Side-chain replacements in a nanobody against a MaoC family dehydratase

The starting design is a nanobody modeled against a MaoC family dehydratase from a Chloroflexota bacterium. All structures and binding effects here are computed and would need confirming by experiment.

Target: MTDARWVGRSYETAPYQVTEKSIRDYMAAVGDERDGGDLMAPPTYAMVYGFDAFWQLWTDQEVALDVAHLVHGEQRFSFHRPVRPGDRIRTTGRLTAINTRGDMELVTFELRAVDDQDQPVSDGTALFIIRKP

Starting binder: QVQLVESGGGLVQPGGSLRLSCAASGITSERNLMGWYRQAPGKQRELVARSSGDGKVSYADSVKGRFTISRDNDKSTVYLQMNSLKPEDTAVYYCNIIEIFRHNFLIINSWGQGTQVTVSS

The predicted pose of the binder on its target:
Amino acid sequence: MTDARWVGRSYETAPYQVTEKSIRDYMAAVGDERDGGDLMAPPTYAMVYGFDAFWQLWTDQEVALDVAHLVHGEQRFSFHRPVRPGDRIRTTGRLTAINTRGDMELVTFELRAVDDQDQPVSDGTALFIIRKP
Amino acid sequence: QVQLVESGGGLVQPGGSLRLSCAASGITSERNLMGWYRQAPGKQRELVARSSGDGKVSYADSVKGRFTISRDNDKSTVYLQMNSLKPEDTAVYYCNIIEIFRHNFLIINSWGQGTQVTVSS
């Protein structure tokens, strides 16, 4: 069971450079077939530009999160502005809760993303469920 | 599809040493976690040691200072050097790889079949 003393720990990404290729690759991978108009990332693209915050959590040597028994539960995002090629985005992830429900451990990770002028881009919450066999 | 081949388990006396190896094939991600879990009879499978390949390693408290995980990324192989073995280390040891694809946030989890480690006098 993950030790709750690590609640409050935060992880910051280096700036992520958004490119047309990255957006199109993501859209293809998730089956988003929009075309026309200015290219904008779908809101769930926050998982891409925020990835290194998750990676830091998953590889935190002290938290030692049991990623091998982890499933991604629920995600929510509030989207403050569109993301376009040329944007530079920094994401902070924060471990905000660890709760036990039966044989499951519920881990909450909150994300806040800003551009290079510190203007809000998105806020999100990811729920991880750990269930050992 | 990733396939994992484990080796190095066996019977050893307390205080002895063993080295586990796990060779992976079919890895397509550049980011992955490789490591070792163990499961004793009647107990949950627990993390023993894990390596991200970029220099971050994690250990269970019960094995710190005695076990060392190392990783050869070129051979897609992870090793567990187990020293100062105790009867409490007796378990089936499983190799694990978690492949992570950042472009679509896909996570694929693969397990070896396990190798028995028995520490008894």

Numbering is sequential along each chain and follows no antibody scheme. The binder's CDR1 and CDR3 loops cover a helical patch of target aromatics, Phe51, Phe54, Trp55 and Trp58. CDR2 and the framework lie along the following target loop, from Gln61 to His69. This design is the current lead, and each new design is built on the lead of the moment.

The first design combines S52T, F105E, I107T and N109S. Binder Ser52 touches target Trp55, Phe105 sits among target Met47, Phe51, Phe54, Trp58 and His72, and Ile107 and Asn109 meet target Trp58 and Ala68, respectively. When these replacements are modeled, the complex is greatly destabilized. No reliable pose emerges. Putting a carboxylate into a hydrophobic pocket is a plausible cause, though it is not tested alone.

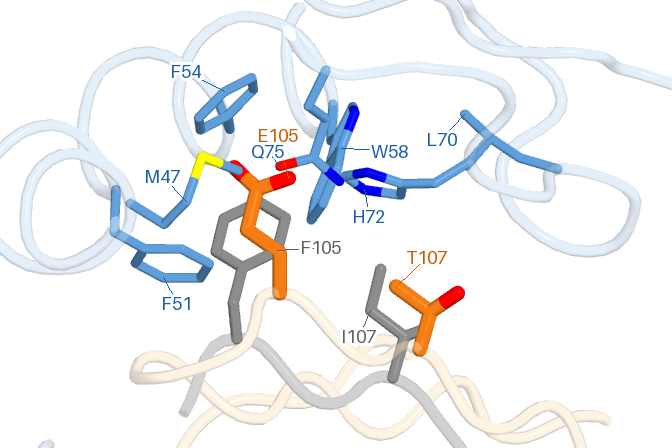
F105E and I107T near target Phe51, Phe54 and Trp58, with old side chains gray, new ones orange and target residues blue. Here and below, any dashes link polar atoms that lie close in one sampled model; some don't hold up in repeat predictions, and the text doesn't count them.

Next come S52F, D54L, S58A and R102V. Binder Ser52 rests on target Trp55, Asp54 and Ser58 only graze the surface, and Arg102 forms a salt bridge with target Asp52. If the binder takes these on, its engagement will likely be impaired. Phe52 lies against target Thr59 and Gln61, while Val102 touches target Phe51 but cannot pair with a charge, which may explain part of the loss.

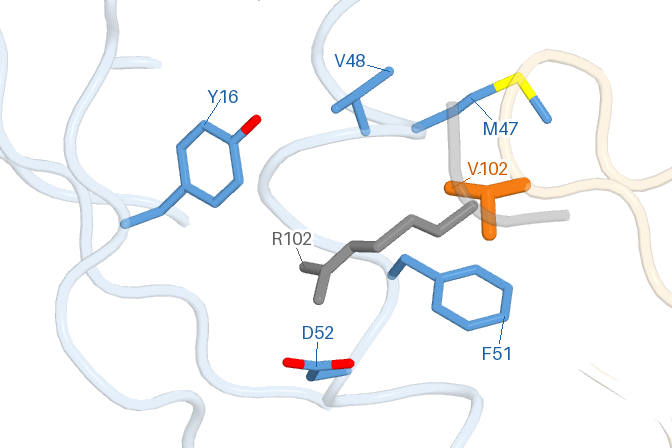
R102V beside target Phe51 and Asp52.

Another design carries L33V, D54L, V57K and N109Q. Binder Leu33 contacts target Trp55 and Val67, Asp54 is peripheral, and Val57 and Asn109 hydrogen-bond to target Gln61 and Ala68, the former through its backbone. The set sharply weakens predicted binding. The binder cannot be placed with confidence, so the cause stays open.

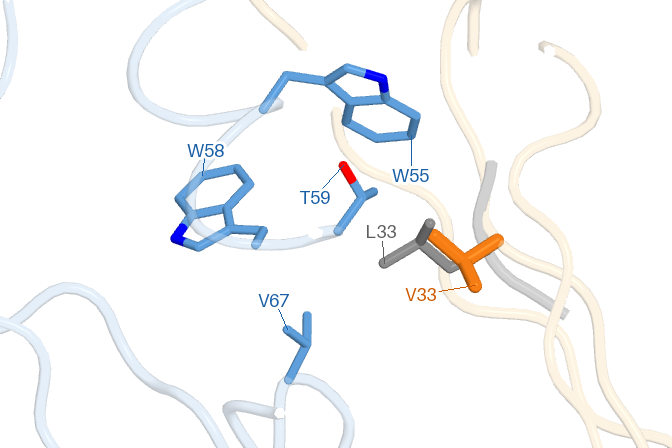
L33V near target Trp55 and Val67.

L33F, R50Y, I100Y and N109I go in together. Alongside the contacts of binder Leu33 and Asn109, Arg50 hydrogen-bonds to the target backbone at Trp58 and Leu65, and Ile100 nestles against target Phe51, Trp55 and Trp58. The prediction: a much worse binder. It has no dependable pose, perhaps because three new rings crowd the interface.

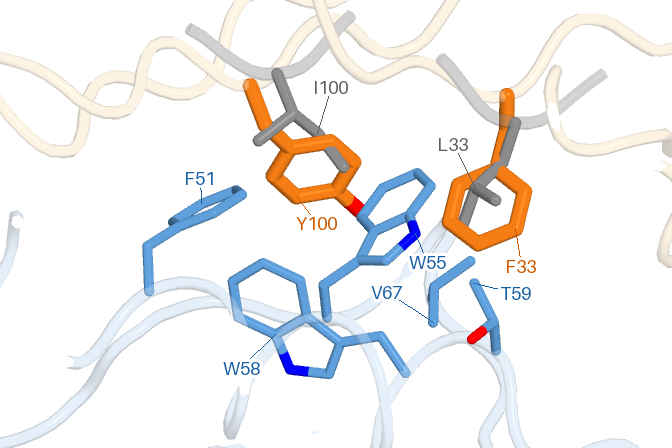
L33F and I100Y facing target Phe51, Trp55 and Trp58.

N32M, R50L, S58L and N96I remove binder Arg50 and three residues that only skim the target. The modeled interaction suffers badly, and no convincing pose is found. Leucine's side chain cannot donate hydrogen bonds to backbone carbonyls, making R50L the natural suspect.

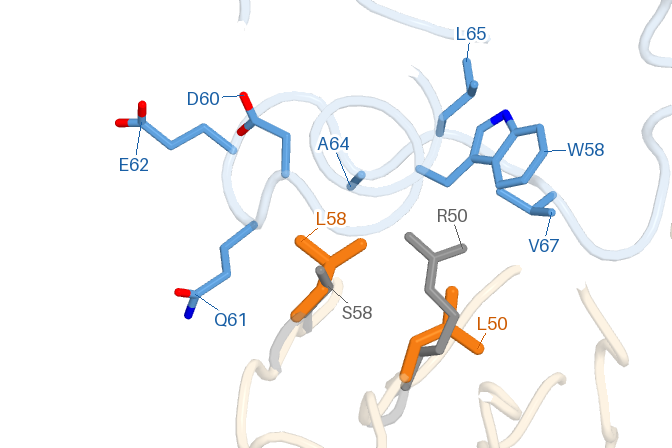
R50L and S58L, laid onto the earlier design's pose, near target Trp58, Gln61 and Leu65.

R50F, I98W, F105G and N109L replace binder Arg50, Phe105 and Asn109, along with Ile98, which leans on target Val67 and Ala68. In the model, the complex is strongly destabilized. Its geometry is uncertain, but an emptied aromatic pocket and missing hydrogen bonds could both contribute.

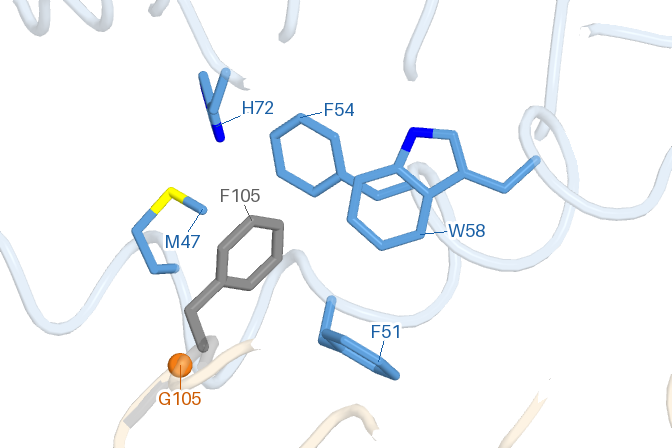
F105G among target Met47, Phe51, Phe54 and Trp58.

K56N is made alone. Binder Lys56 hydrogen-bonds to target Thr59 and lies along target Gln61. With asparagine here, engagement is expected to be impaired. Asn56 keeps only packing against target Thr59, and several framework contacts disappear. The shorter side chain probably lacks the reach.

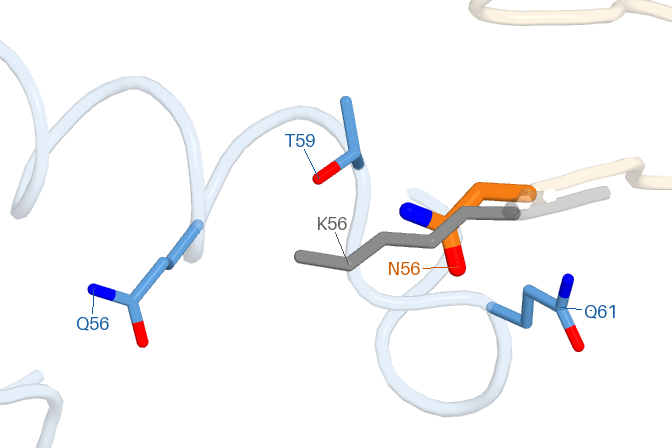
K56N beside target Thr59 and Gln61.

D54W, V57A, N104I and I107L alter residues next to target Trp55, Gln61, Ala29 and Trp58, respectively. Together they weaken computed binding. Binder Trp54 gains packing on target Trp55, and Ile104 and Leu107 keep the old partners. However, binder positions 56 and 57 lose their hydrogen bonds, which may outweigh the added surface.

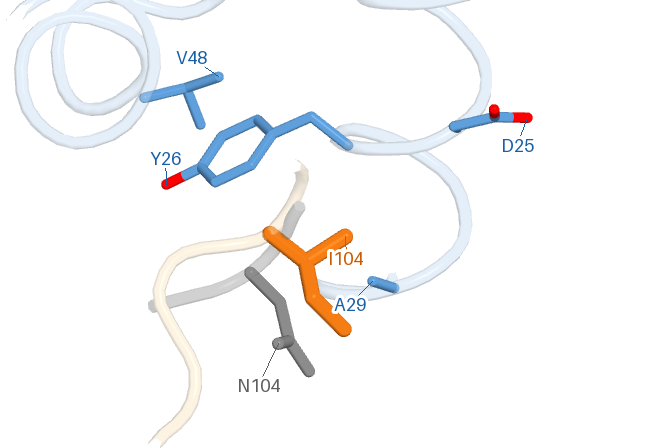
N104I near target Tyr26 and Ala29.

R31K, R50M, F105Y and I107F revisit binder Arg50, Phe105 and Ile107 and add Arg31, which covers target Phe51 and Trp55 and pairs with target Asp52. The estimate: a far worse binder. The pose shifts, with Tyr105 out by target Gly73 and Glu74 and Phe107 against target Trp58, Leu70 and His72. Binder Lys31 lacks the salt bridge and Met50 the backbone bonds. The bulkier CDR3 may not fit its original seat.

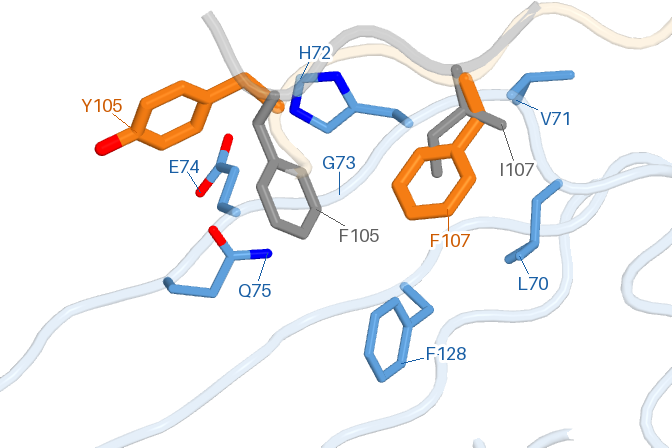
F105Y and I107F near target Leu70, His72 and Glu74, with the old binder laid onto the new pose.

S52D changes only the serine resting on target Trp55. The predicted interaction suffers. The binder's new aspartate hardly reaches target Trp55 or Thr59, and some framework contacts drop away. A charge is probably costly to desolvate beside the indole ring.

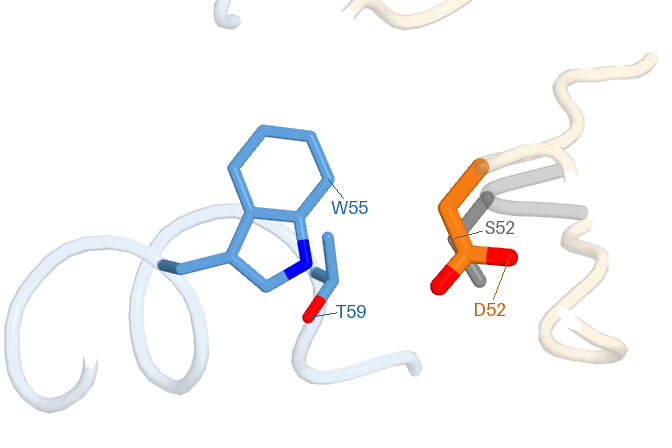
S52D beside target Trp55 and Thr59.

R50S, V57A, S58R and N109G replace three hydrogen-bonding binder residues and the lightly engaged Ser58. Once they are modeled, the complex is destabilized. Binder Ser50 and Gly109 make no lasting contact, but Arg58 hydrogen-bonds to the target backbone at Ala64 and Leu65. It may partly stand in for the missing arginine, since the loss is milder than in other designs lacking binder Arg50.

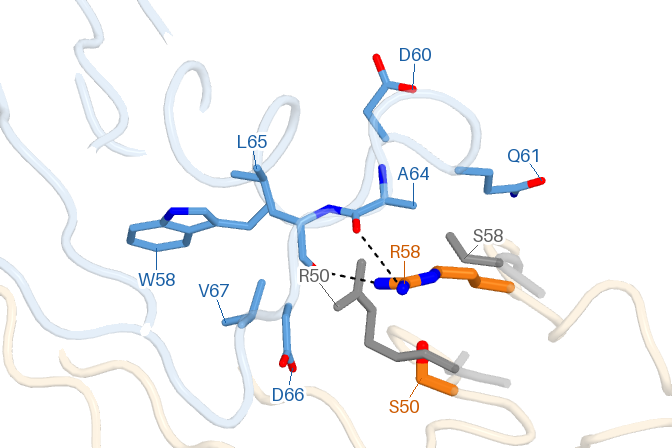
S58R and R50S near target Trp58, Ala64 and Leu65.

K56R, R102Q, F105S and I107V alter the binder's contacts with target Thr59, Asp52, the aromatic pocket and Trp58. If the binder adopts them, engagement will likely be severely impaired. Arg56 keeps the bond to target Thr59, but binder Gln102 forms no salt bridge, and Ser105 and Val107 merely brush the target. Lost hydrophobic packing seems the likeliest cause.

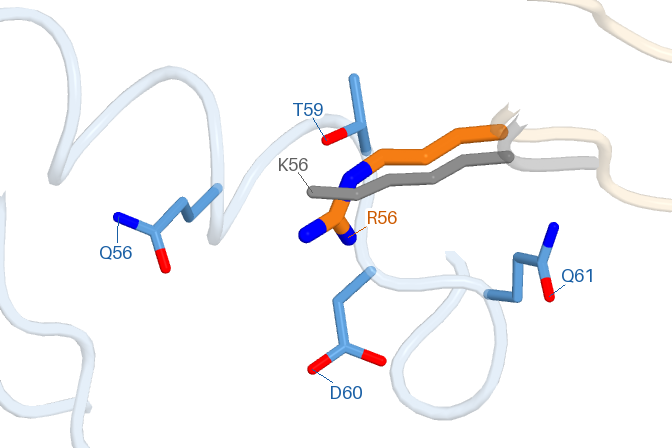
K56R beside target Thr59 and Gln61.

I100V trims one carbon from the residue facing target Phe51, Trp55 and Trp58. This replacement strengthens predicted binding, and the design becomes the current lead. Valine keeps all three partners, while binder Arg45 and Ser58 gain hydrogen bonds to the target backbone at Pro133 and Gln61. A smaller hydrophobic side chain may let the nanobody settle more closely.

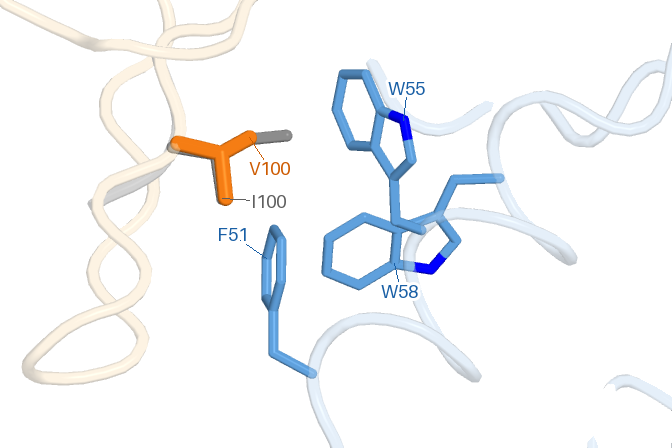
I100V against target Phe51, Trp55 and Trp58.

With I100V carried forward, R31S removes the arginine that contacts target Phe51, Asp52 and Trp55. The prediction: essentially no change in binding, so the current lead stands. Ser31 touches only target Trp55. The salt bridge apparently adds little, as is common for exposed ion pairs.

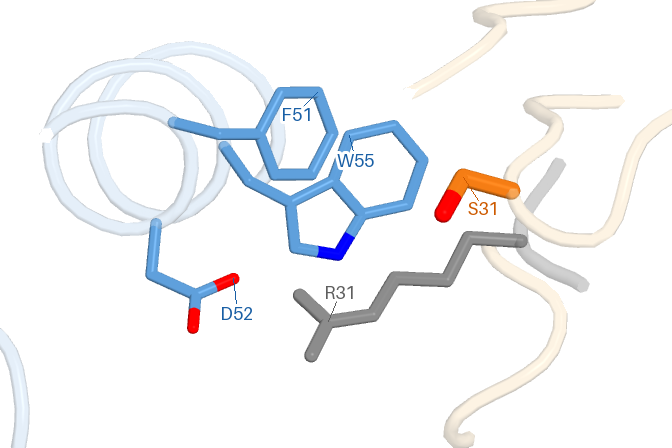
R31S near target Phe51, Asp52 and Trp55.

R50F, V57L, H103I and N104M change binder Arg50 and Val57, plus His103, which skims target Asp25 and Tyr26, and Asn104, which meets target Ala29. The computed interaction suffers heavily. Ile103 now packs against target Asp25 and Tyr26, and Met104 reaches target Val30, but binder positions 50 and 45 lose their hydrogen bonds. Extra packing at the rim seems unable to compensate.

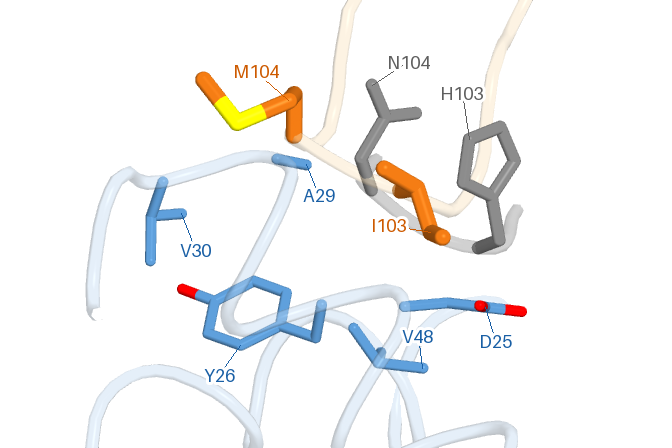
H103I and N104M near target Asp25, Tyr26, Ala29 and Val30.

L33E swaps the leucine lying on target Trp55 and Val67. When it is modeled, the complex is greatly destabilized. Binder Glu33 makes only glancing contact, and Tyr37 loses its hold on target Asp66 and His69. This nonpolar surface probably offers a buried carboxylate nothing to replace water.

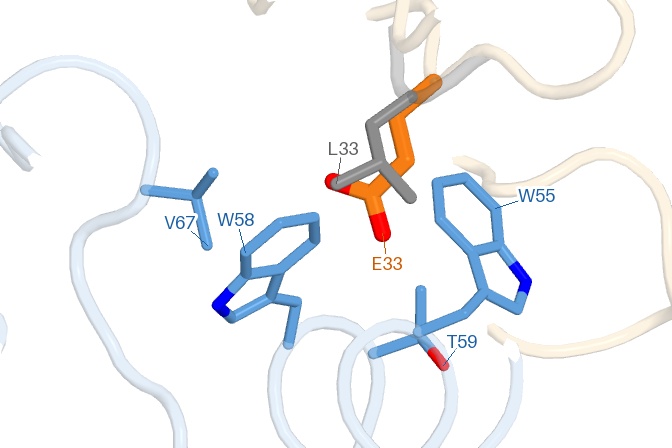
L33E near target Trp55, Trp58 and Val67.

R31Y, L33I, G53S and V57T come as a set. Binder Arg31 and Leu33 both touch target Trp55, Gly53 has no regular partner, and the Val57 backbone bonds to target Gln61. With these replacements, engagement will likely be enhanced, and the design becomes the current lead. Tyr31 covers target Phe51 and Trp55, Ile33 meets target Trp55, Trp58 and Thr59, and Thr57 keeps the backbone bond. Binder Ser53 scarcely engages, but its neighbor Asp54 gains a hydrogen bond to target Trp55. A snugger fit around that tryptophan is a plausible reason, though no single replacement can be credited.

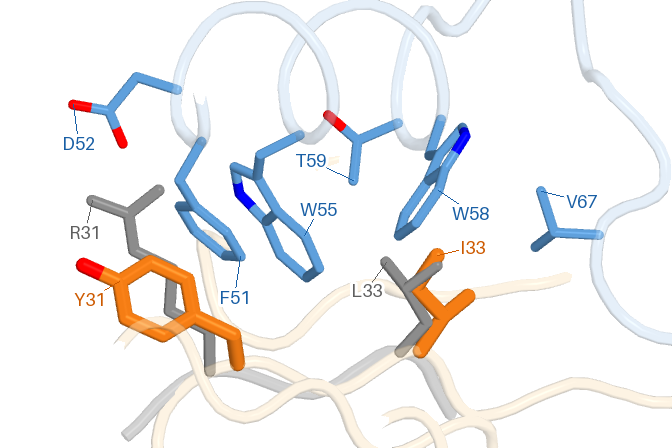
L33I and R31Y near target Phe51, Trp55, Trp58 and Thr59.

This design is the best overall. It carries R31Y, L33I, G53S, V57T and I100V, and is predicted to bind far better than the starting design.

Final binder: QVQLVESGGGLVQPGGSLRLSCAASGITSEYNIMGWYRQAPGKQRELVARSSSDGKTSYADSVKGRFTISRDNDKSTVYLQMNSLKPEDTAVYYCNIIEVFRHNFLIINSWGQGTQVTVSS

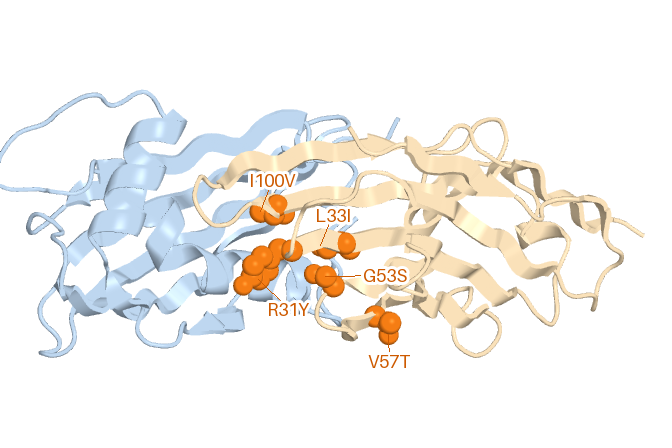
The final complex, with the target pale blue, the binder pale orange and side chains that differ from the start as orange spheres.

The predictions favor closely fitted hydrophobic side chains over the target's aromatic helix: binder Phe105 in the pocket, Ile107 beside it, valine in preference to isoleucine at 100, and leucine or isoleucine at 33. Binder position 31 is tolerant and does not need its salt bridge.

Along the adjoining target loop, they favor long hydrogen-bond donors, with binder Arg50 reaching the backbone and Lys56 reaching target Thr59. Every design lacking binder Arg50 or Phe105 fares worse, although neither is replaced alone. The models argue against negative charge at binder positions 33 and 52, and against shortening Lys56 to asparagine. Less directly, they also argue against crowding the center with extra rings or trading hydrogen bonds for hydrophobic contact at the rim.